User: The binder, an antibody Fv, covers a patch of strands and loops, plus the edge of a helix, on a ferroxidase from Neoptera.

Target: MKYRLELLRDQLFVASLSRKLSICTGPLYVPAEGIEPVVFEKICSETLESLFEYFEELIDQSPQLKGADITFSDGVLTVALGSNYGTYVINRQTPNKQIWLSSPISGPKRYDLELKNGGYWVYKHDGVSLHNLLQNEISKIVDNVDFKSCAHSVV

Starting binder: VH: EVQLQQSGAELVKPGSSVKISCKTSGDSLKFHEFNWVKQSHGKSLEWIGNIHSFLDEIRYNQKFKGKATLTVDKSSSTAYIQLNSLTSEDSAVYYCARVDYNFDERYYSAMGYWGQGTTLTVSS VL: DIVMTQSPASLSASVGDTVTITCRASEFIDDFLTWYQQKQGGSPQLLVYAADFLADAVPSRFSGSGSGTQFSLKINRLQPEDFGTYYCQHGYGGSSAFGGGTKLEIK

A model of the two together, with the target as the first chain:
Amino acid sequence: MKYRLELLRDQLFVASLSRKLSICTGPLYVPAEGIEPVVFEKICSETLESLFEYFEELIDQSPQLKGADITFSDGVLTVALGSNYGTYVINRQTPNKQIWLSSPISGPKRYDLELKNGGYWVYKHDGVSLHNLLQNEISKIVDNVDFKSCAHSVV
Amino acid sequence: EVQLQQSGAELVKPGSSVKISCKTSGDSLKFHEFNWVKQSHGKSLEWIGNIHSFLDEIRYNQKFKGKATLTVDKSSSTAYIQLNSLTSEDSAVYYCARVDYNFDERYYSAMGYWGQGTTLTVSS
Amino acid sequence: DIVMTQSPASLSASVGDTVTITCRASEFIDDFLTWYQQKQGGSPQLLVYAADFLADAVPSRFSGSGSGTQFSLKINRLQPEDFGTYYCQHGYGGSSAFGGGTKLEIK
């Protein structure tokens, strides 16, 4: 794993020593090393369970999603919206302390946990949260969508 | 199978405008991200921009802002590039490409499908 | 904008040789690096995605490597069909840019 820790964002390396691991090799980004595994697991589980429950509610209430199928097992949330809209996959990636999204509309995203405000999930490359991405995309399919009602949806 | 069909070659005069089309077919997927790429004779590929047919998001290479305008017709699954104020420097082959999202192991996307190219010649 | 610097610009090699092409990004792009192959008279075709995964039907003699800002494409045991032009491309943050290309010519 030595080179997987490849250097140098304002993040992870070297625990209180995280800084040194972030400097280990050239211009590398810093993984989310400062987050305890138990904190990641708790927030990730709450996030995925809340999204599962909310998508169930949307599917039940929305005629546009008739025939949609949703499954949640072993950290993988799959939301099949049919051939017209495709399938979302949202899953826990424990080794990276991330949530990974495959959007049928906008493609893949890899979210890091930001601990501010009780924790939320952000894609560092564009600064857009998981829930804001879902809000923008799903609201174009279904009326009256509010992903802010989900756990860990701040901002 | 997924196909991208571009409109035919264009021979135009300096100062004019041209609109090139790219129609995708071959699957049931309703929403696409189209990219446009310029290749002058004997030169490298230049990314012009992309447009998403569902999100209405458009991104341009700064070099092509003001030169190119990207649009999409959702009902026909056709993307367009309009090139304005043409000069001989705009003579090139123009490719459209569609993003493929089927790289599940890495959660990745790439330009997996390419049109045949449209040759634009700007001649006085 | 992120600039992709590709080297060498051209390369002569014989069938059976091993060659390496490099690509450098002006800013961090993680593993959002793609390689394309363009044969004479054809459109570009996807070769390597996510820096080091081969696209479907690409022979195992091709390999990609790198992350962050430094990337390589290696071609072992060159075959006649491998000659053409190779481009790296970033897709970081939803924008894109290509490297200048490497023309691989038969010696």

How should I read the trials?

Model: Every structure and outcome is computed, with no measured affinity behind it. H: and L: mark the binder's heavy and light chains, each numbered sequentially, and unprefixed residues are the target's. Each trial is compared with the template, the best design so far.

User: With aspartate in place of L:Gly91, in CDR-L3, is the complex more or less stable?

Model: More stable, by prediction, so this becomes the template. Glycine has no steady contact, whereas aspartate packs against and hydrogen-bonds to His125 in a target loop. That probably helps, though the binder also shifts position.

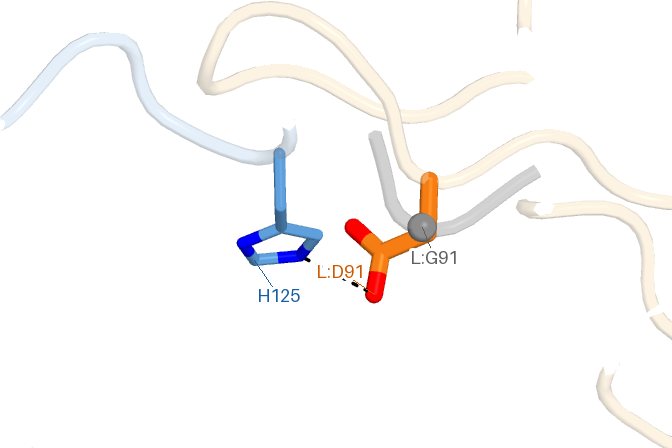
Aspartate in place of L:Gly91 near His125, with old side chains gray, new ones orange and target residues blue. In every panel, a dashed line is a polar contact in that particular model; only those that persist from model to model count as bonds in the text.

User: Does tyrosine in place of H:Leu55, with tryptophan in place of L:Asp31, make binding weaker or stronger?

Model: Weaker, the predictions say. As the pose shifts, the CDR-H2 tyrosine trades Ile105 for Ser106 and hydrogen-bonds to Glu137. In CDR-L1, tryptophan touches Arg110 but cannot replace aspartate's salt bridge to it. Either loss could be responsible.

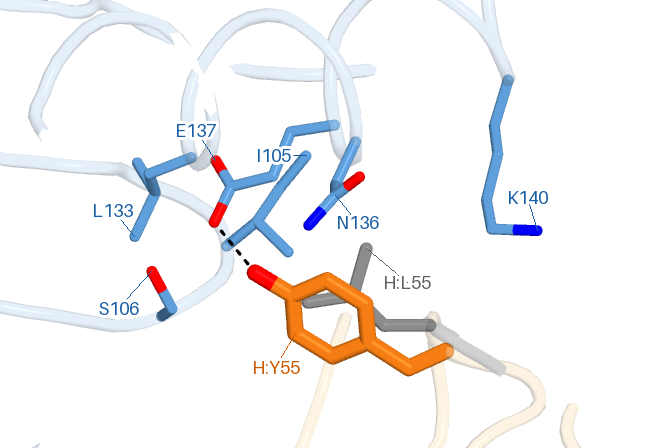
Tyrosine in place of H:Leu55, with Ile105, Ser106 and Glu137.

User: Is binding better with tyrosine in place of L:Phe32?

Model: No, it is predicted to be about the same. This CDR-L1 ring still lies against Arg110, Tyr123 and His125, in a shifted pose. A new hydrogen bond to Arg110 brings no evident gain.

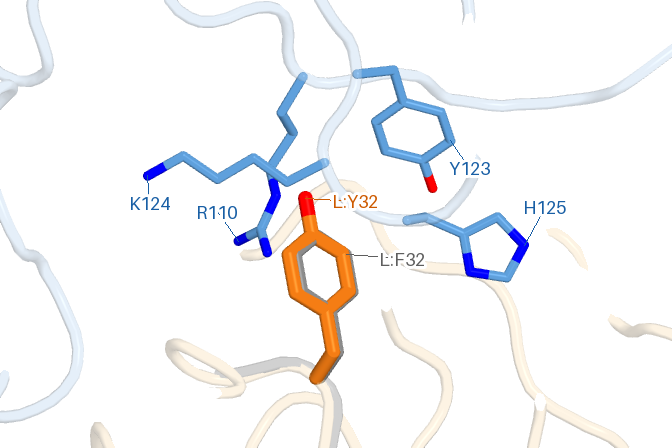
Tyrosine in place of L:Phe32, with Arg110, Tyr123 and His125.

User: With leucine in place of L:Phe32, does it bind more or less avidly?

Model: Apparently neither; modelled binding looks unchanged. Leucine keeps only the His125 contact, so an aromatic ring seems optional here.

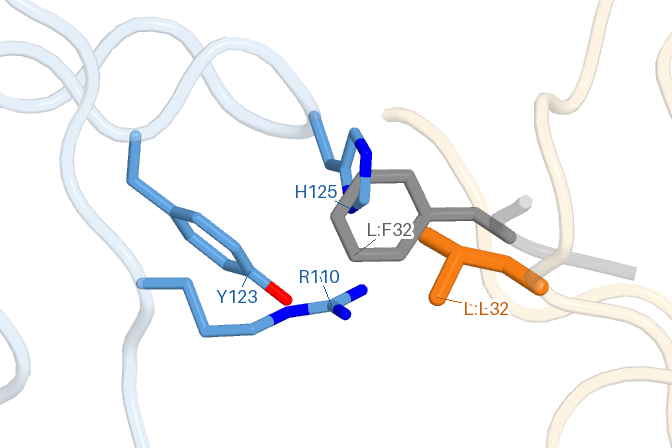
Leucine in place of L:Phe32, with Arg110, Tyr123 and His125.

User: Judge methionine in place of H:Glu105: does binding drop?

Model: No, computed binding holds steady. Both side chains at this CDR-H3 position only graze Trp100, which may be why removing the charge matters little.

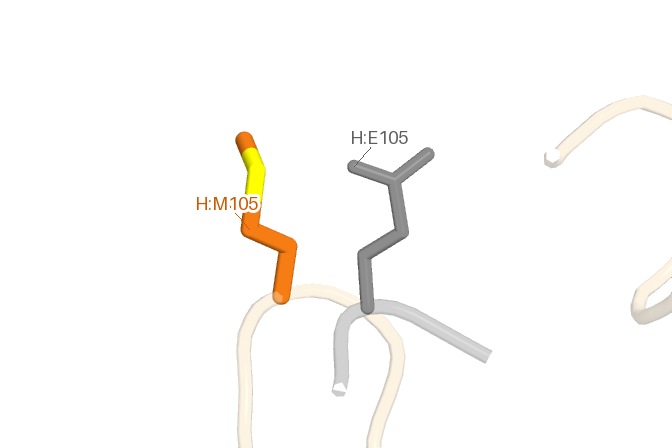
Methionine in place of H:Glu105, with no target residue near enough to draw.

User: Does arginine in place of H:Tyr101 engage the target more strongly?

Model: No, less strongly in the model. The CDR-H3 tyrosine rests on Ser106, Gly107 and Pro108, while arginine swaps Pro108 for Pro104. The binder moves, gaining contacts with Ser83 and Tyr85 but losing those with Glu137 and Ser102, plus H:Asp56's salt bridge to Lys140. A flat ring probably suits this uncharged stretch better.

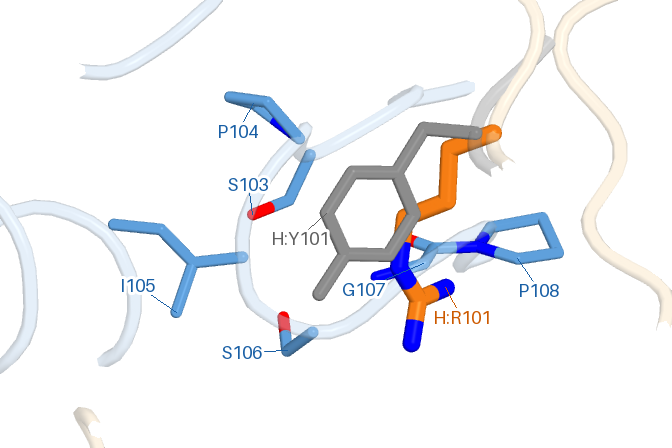
Arginine in place of H:Tyr101, with the target from Ser103 to Pro108.

User: What do alanine in place of H:Asp56 and threonine in place of L:Gly93 do to stability?

Model: The predicted complex is about equally stable. Alanine gives up CDR-H2's salt bridge to Lys140. In CDR-L3, threonine keeps the backbone hydrogen bond to His125 but loses the one to Lys124. Neither lost bond looks essential.

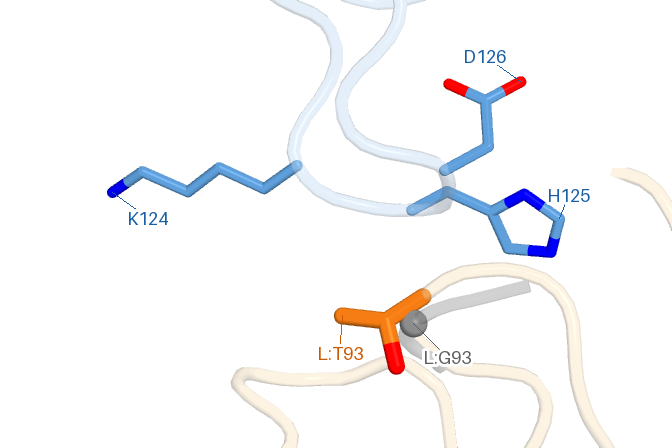
Threonine in place of L:Gly93, with Lys124, His125 and Asp126.

User: Is binding weaker or stronger with lysine in place of H:Tyr101?

Model: Far weaker, by prediction. Lysine hydrogen-bonds to Ile105's backbone but leaves Ser106 and Pro108. The pose shifts, and despite new bonds to Asn84 and Arg110, the same Glu137, Ser102 and Lys140 contacts vanish as with arginine. Both flexible, positive side chains seem to seat the binder less well than the ring.

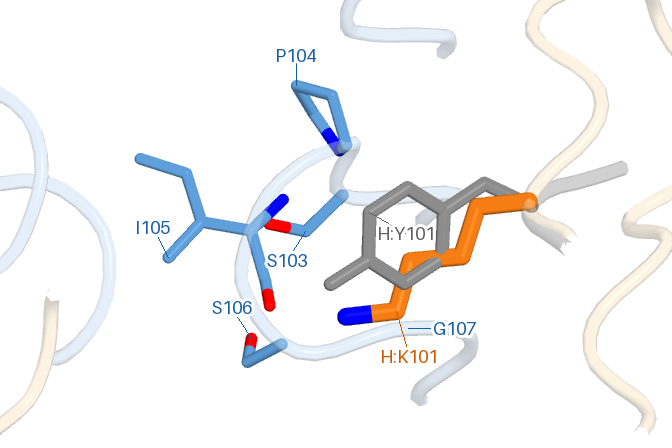
Lysine in place of H:Tyr101, with the target from Ser103 to Gly107.

User: Does threonine in place of L:Tyr92 improve binding?

Model: No, it is expected to stay about the same. The CDR-L3 tyrosine leans on Lys124, whereas threonine, in a shifted pose, just brushes His125. The ring's contact appears dispensable.

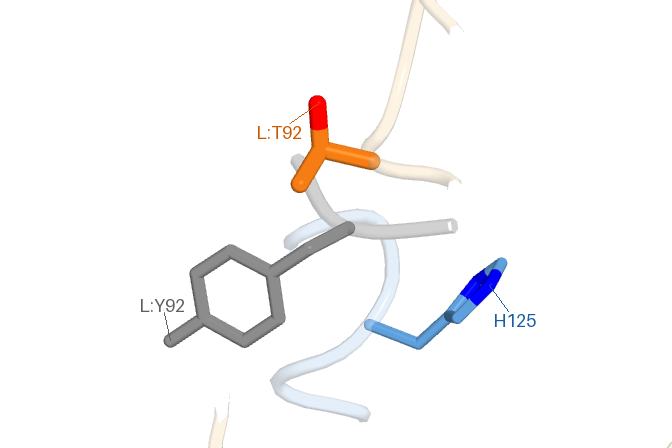
Threonine in place of L:Tyr92, with His125.

User: With tyrosine in place of H:Phe103 and phenylalanine in place of H:Tyr107, does it bind more or less avidly?

Model: More avidly, the model suggests, and both CDR-H3 mutations join the template. H:Tyr103 keeps Ser102 and Pro108 but loses Gly107. H:Phe107 retains Trp100, Leu101, Ser102, Pro108 and Arg110, and adds Lys109. A ring without a hydroxyl may sit better on these strands, but neither mutation is tested alone.

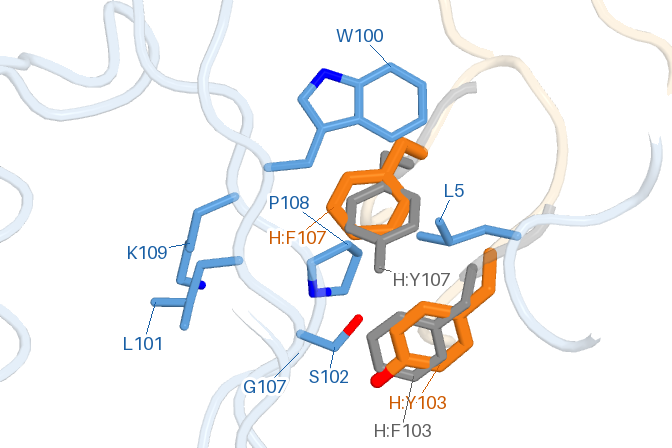
Phenylalanine in place of H:Tyr107 and tyrosine in place of H:Phe103, with Trp100, Ser102, Pro108 and Lys109.

User: Does binding drop with isoleucine in place of H:Lys30 and phenylalanine in place of L:Tyr92?

Model: No, it holds steady in the prediction. In CDR-H1, lysine's hydrogen bond to Asn84's backbone gives way to faint contact with Ser83 and Asn84. Phenylalanine meets Lys124 as tyrosine does. Both positions seem tolerant.

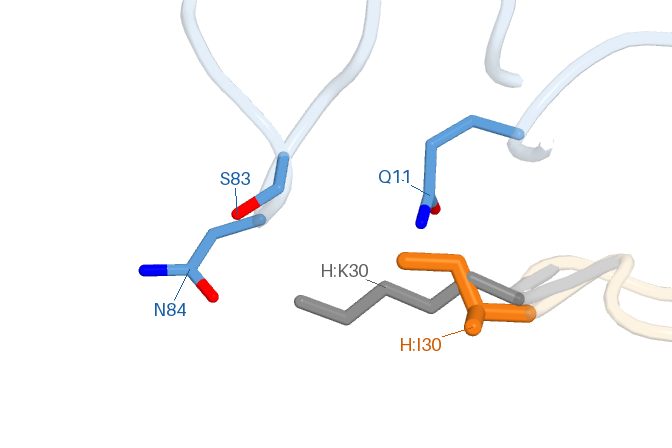
Isoleucine in place of H:Lys30, with Ser83 and Asn84.

User: Do lysine in place of H:Tyr108 and tyrosine in place of L:Gly93 engage the target more strongly?

Model: No, less strongly, as modelled. H:Tyr108, in CDR-H3, hardly reaches Pro108 and Arg110, but lysine brings a positive charge right beside Arg110, which L:Phe32 stops touching. L:Tyr93 keeps both backbone bonds and adds packing with Lys124 and Gly127. Repulsion is a plausible cause, though the mutations are not separated.

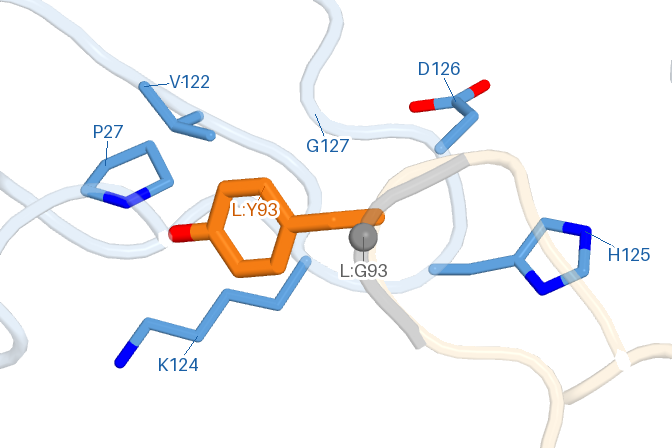
Tyrosine in place of L:Gly93, with Lys124, His125 and Gly127.

User: With tyrosine in place of H:Asn102 and serine in place of H:Arg106, is the complex more or less stable?

Model: More stable, by computation, and both enter the template. Their own CDR-H3 contacts don't explain it: H:Tyr102 still only skims Pro108, and H:Ser106 keeps the backbone hydrogen bond to Arg110. Elsewhere, H:Arg59 gains contact with Asp126 and H:Tyr103 loses Ser102. Removing a positive charge near Arg110 might help, but the credit cannot be divided.

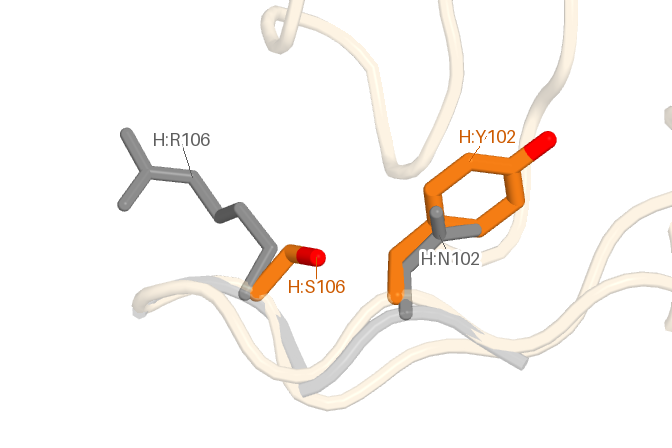
Serine in place of H:Arg106 and tyrosine in place of H:Asn102, with no target residue near enough to draw.

User: Does glutamine in place of H:Phe107 bind weaker or stronger?

Model: Weaker, according to the model. Glutamine retains Trp100, Pro108 and Arg110 but loses Leu101, Ser102 and Lys109. H:Phe31 picks up Tyr85, while H:Arg59 loses its packing against Asp126. The smaller, polar side chain seems to cover too little of the strands.

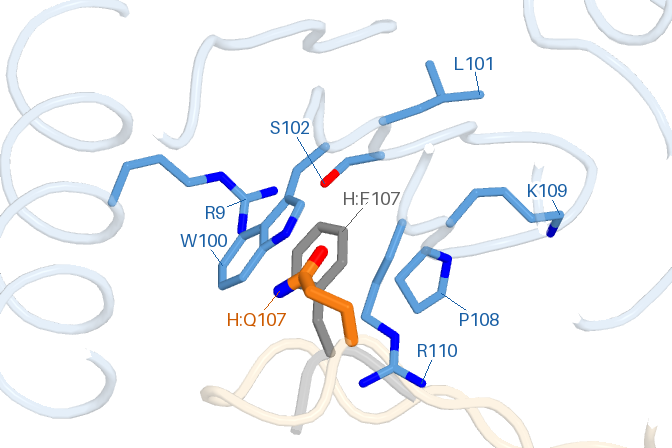
Glutamine in place of H:Phe107, with Trp100, Leu101, Ser102 and Pro108 to Arg110.

User: Is binding better with isoleucine in place of H:Phe107?

Model: No, it is predicted to be worse. Isoleucine loses the same three contacts as glutamine. The Asp126 packing and H:Ser106's bond to Arg110 also go, while contacts with Leu12 and Lys20 appear. Hydrophobicity alone seems insufficient without the ring's breadth.

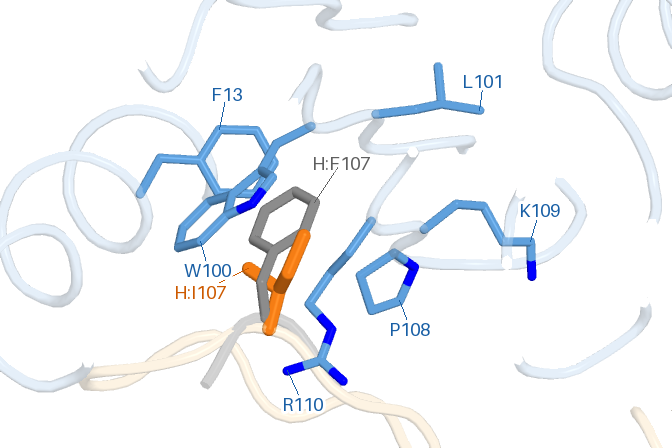
Isoleucine in place of H:Phe107, with Trp100, Leu101 and Pro108 to Arg110.

User: Which design comes out best?

Model: The template carrying L:Asp91, H:Tyr102, H:Tyr103, H:Ser106 and H:Phe107. Its predicted binding is far better than the start's, and its interface is modelled with confidence.

Final binder: VH: EVQLQQSGAELVKPGSSVKISCKTSGDSLKFHEFNWVKQSHGKSLEWIGNIHSFLDEIRYNQKFKGKATLTVDKSSSTAYIQLNSLTSEDSAVYYCARVDYYYDESFYSAMGYWGQGTTLTVSS VL: DIVMTQSPASLSASVGDTVTITCRASEFIDDFLTWYQQKQGGSPQLLVYAADFLADAVPSRFSGSGSGTQFSLKINRLQPEDFGTYYCQHDYGGSSAFGGGTKLEIK

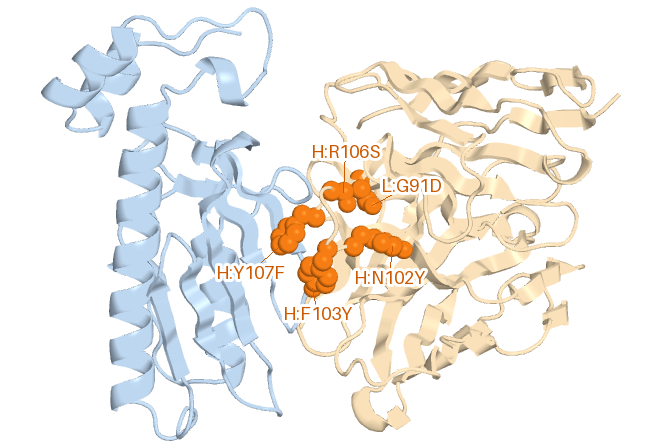
The final complex, target pale blue and binder pale orange, with mutated side chains as orange spheres.

User: What does this target want from a binder?

Model: The predictions favor aromatic rings at two CDR-H3 positions: H:Phe107 across the strands bearing Trp100 and Pro108, and H:Tyr101 along Ser106 to Pro108. They also favor aspartate over glycine at L:91, against His125.

Around these, H:Phe31, H:His52, H:Phe54 and H:Leu55 gather on Ile105, L:Asp31 pairs with Arg110, and the CDR-L3 backbone bonds to the His125 loop, although their separate worth is untested. H:30, H:56, H:105, L:32 and L:92 tolerate the substitutions tried.

The predictions argue against long positive side chains at H:101 and smaller, nonaromatic ones at H:107. More tentatively, since the evidence comes from paired mutations, they discourage adding positive charge beside Arg110 or giving up its salt bridge.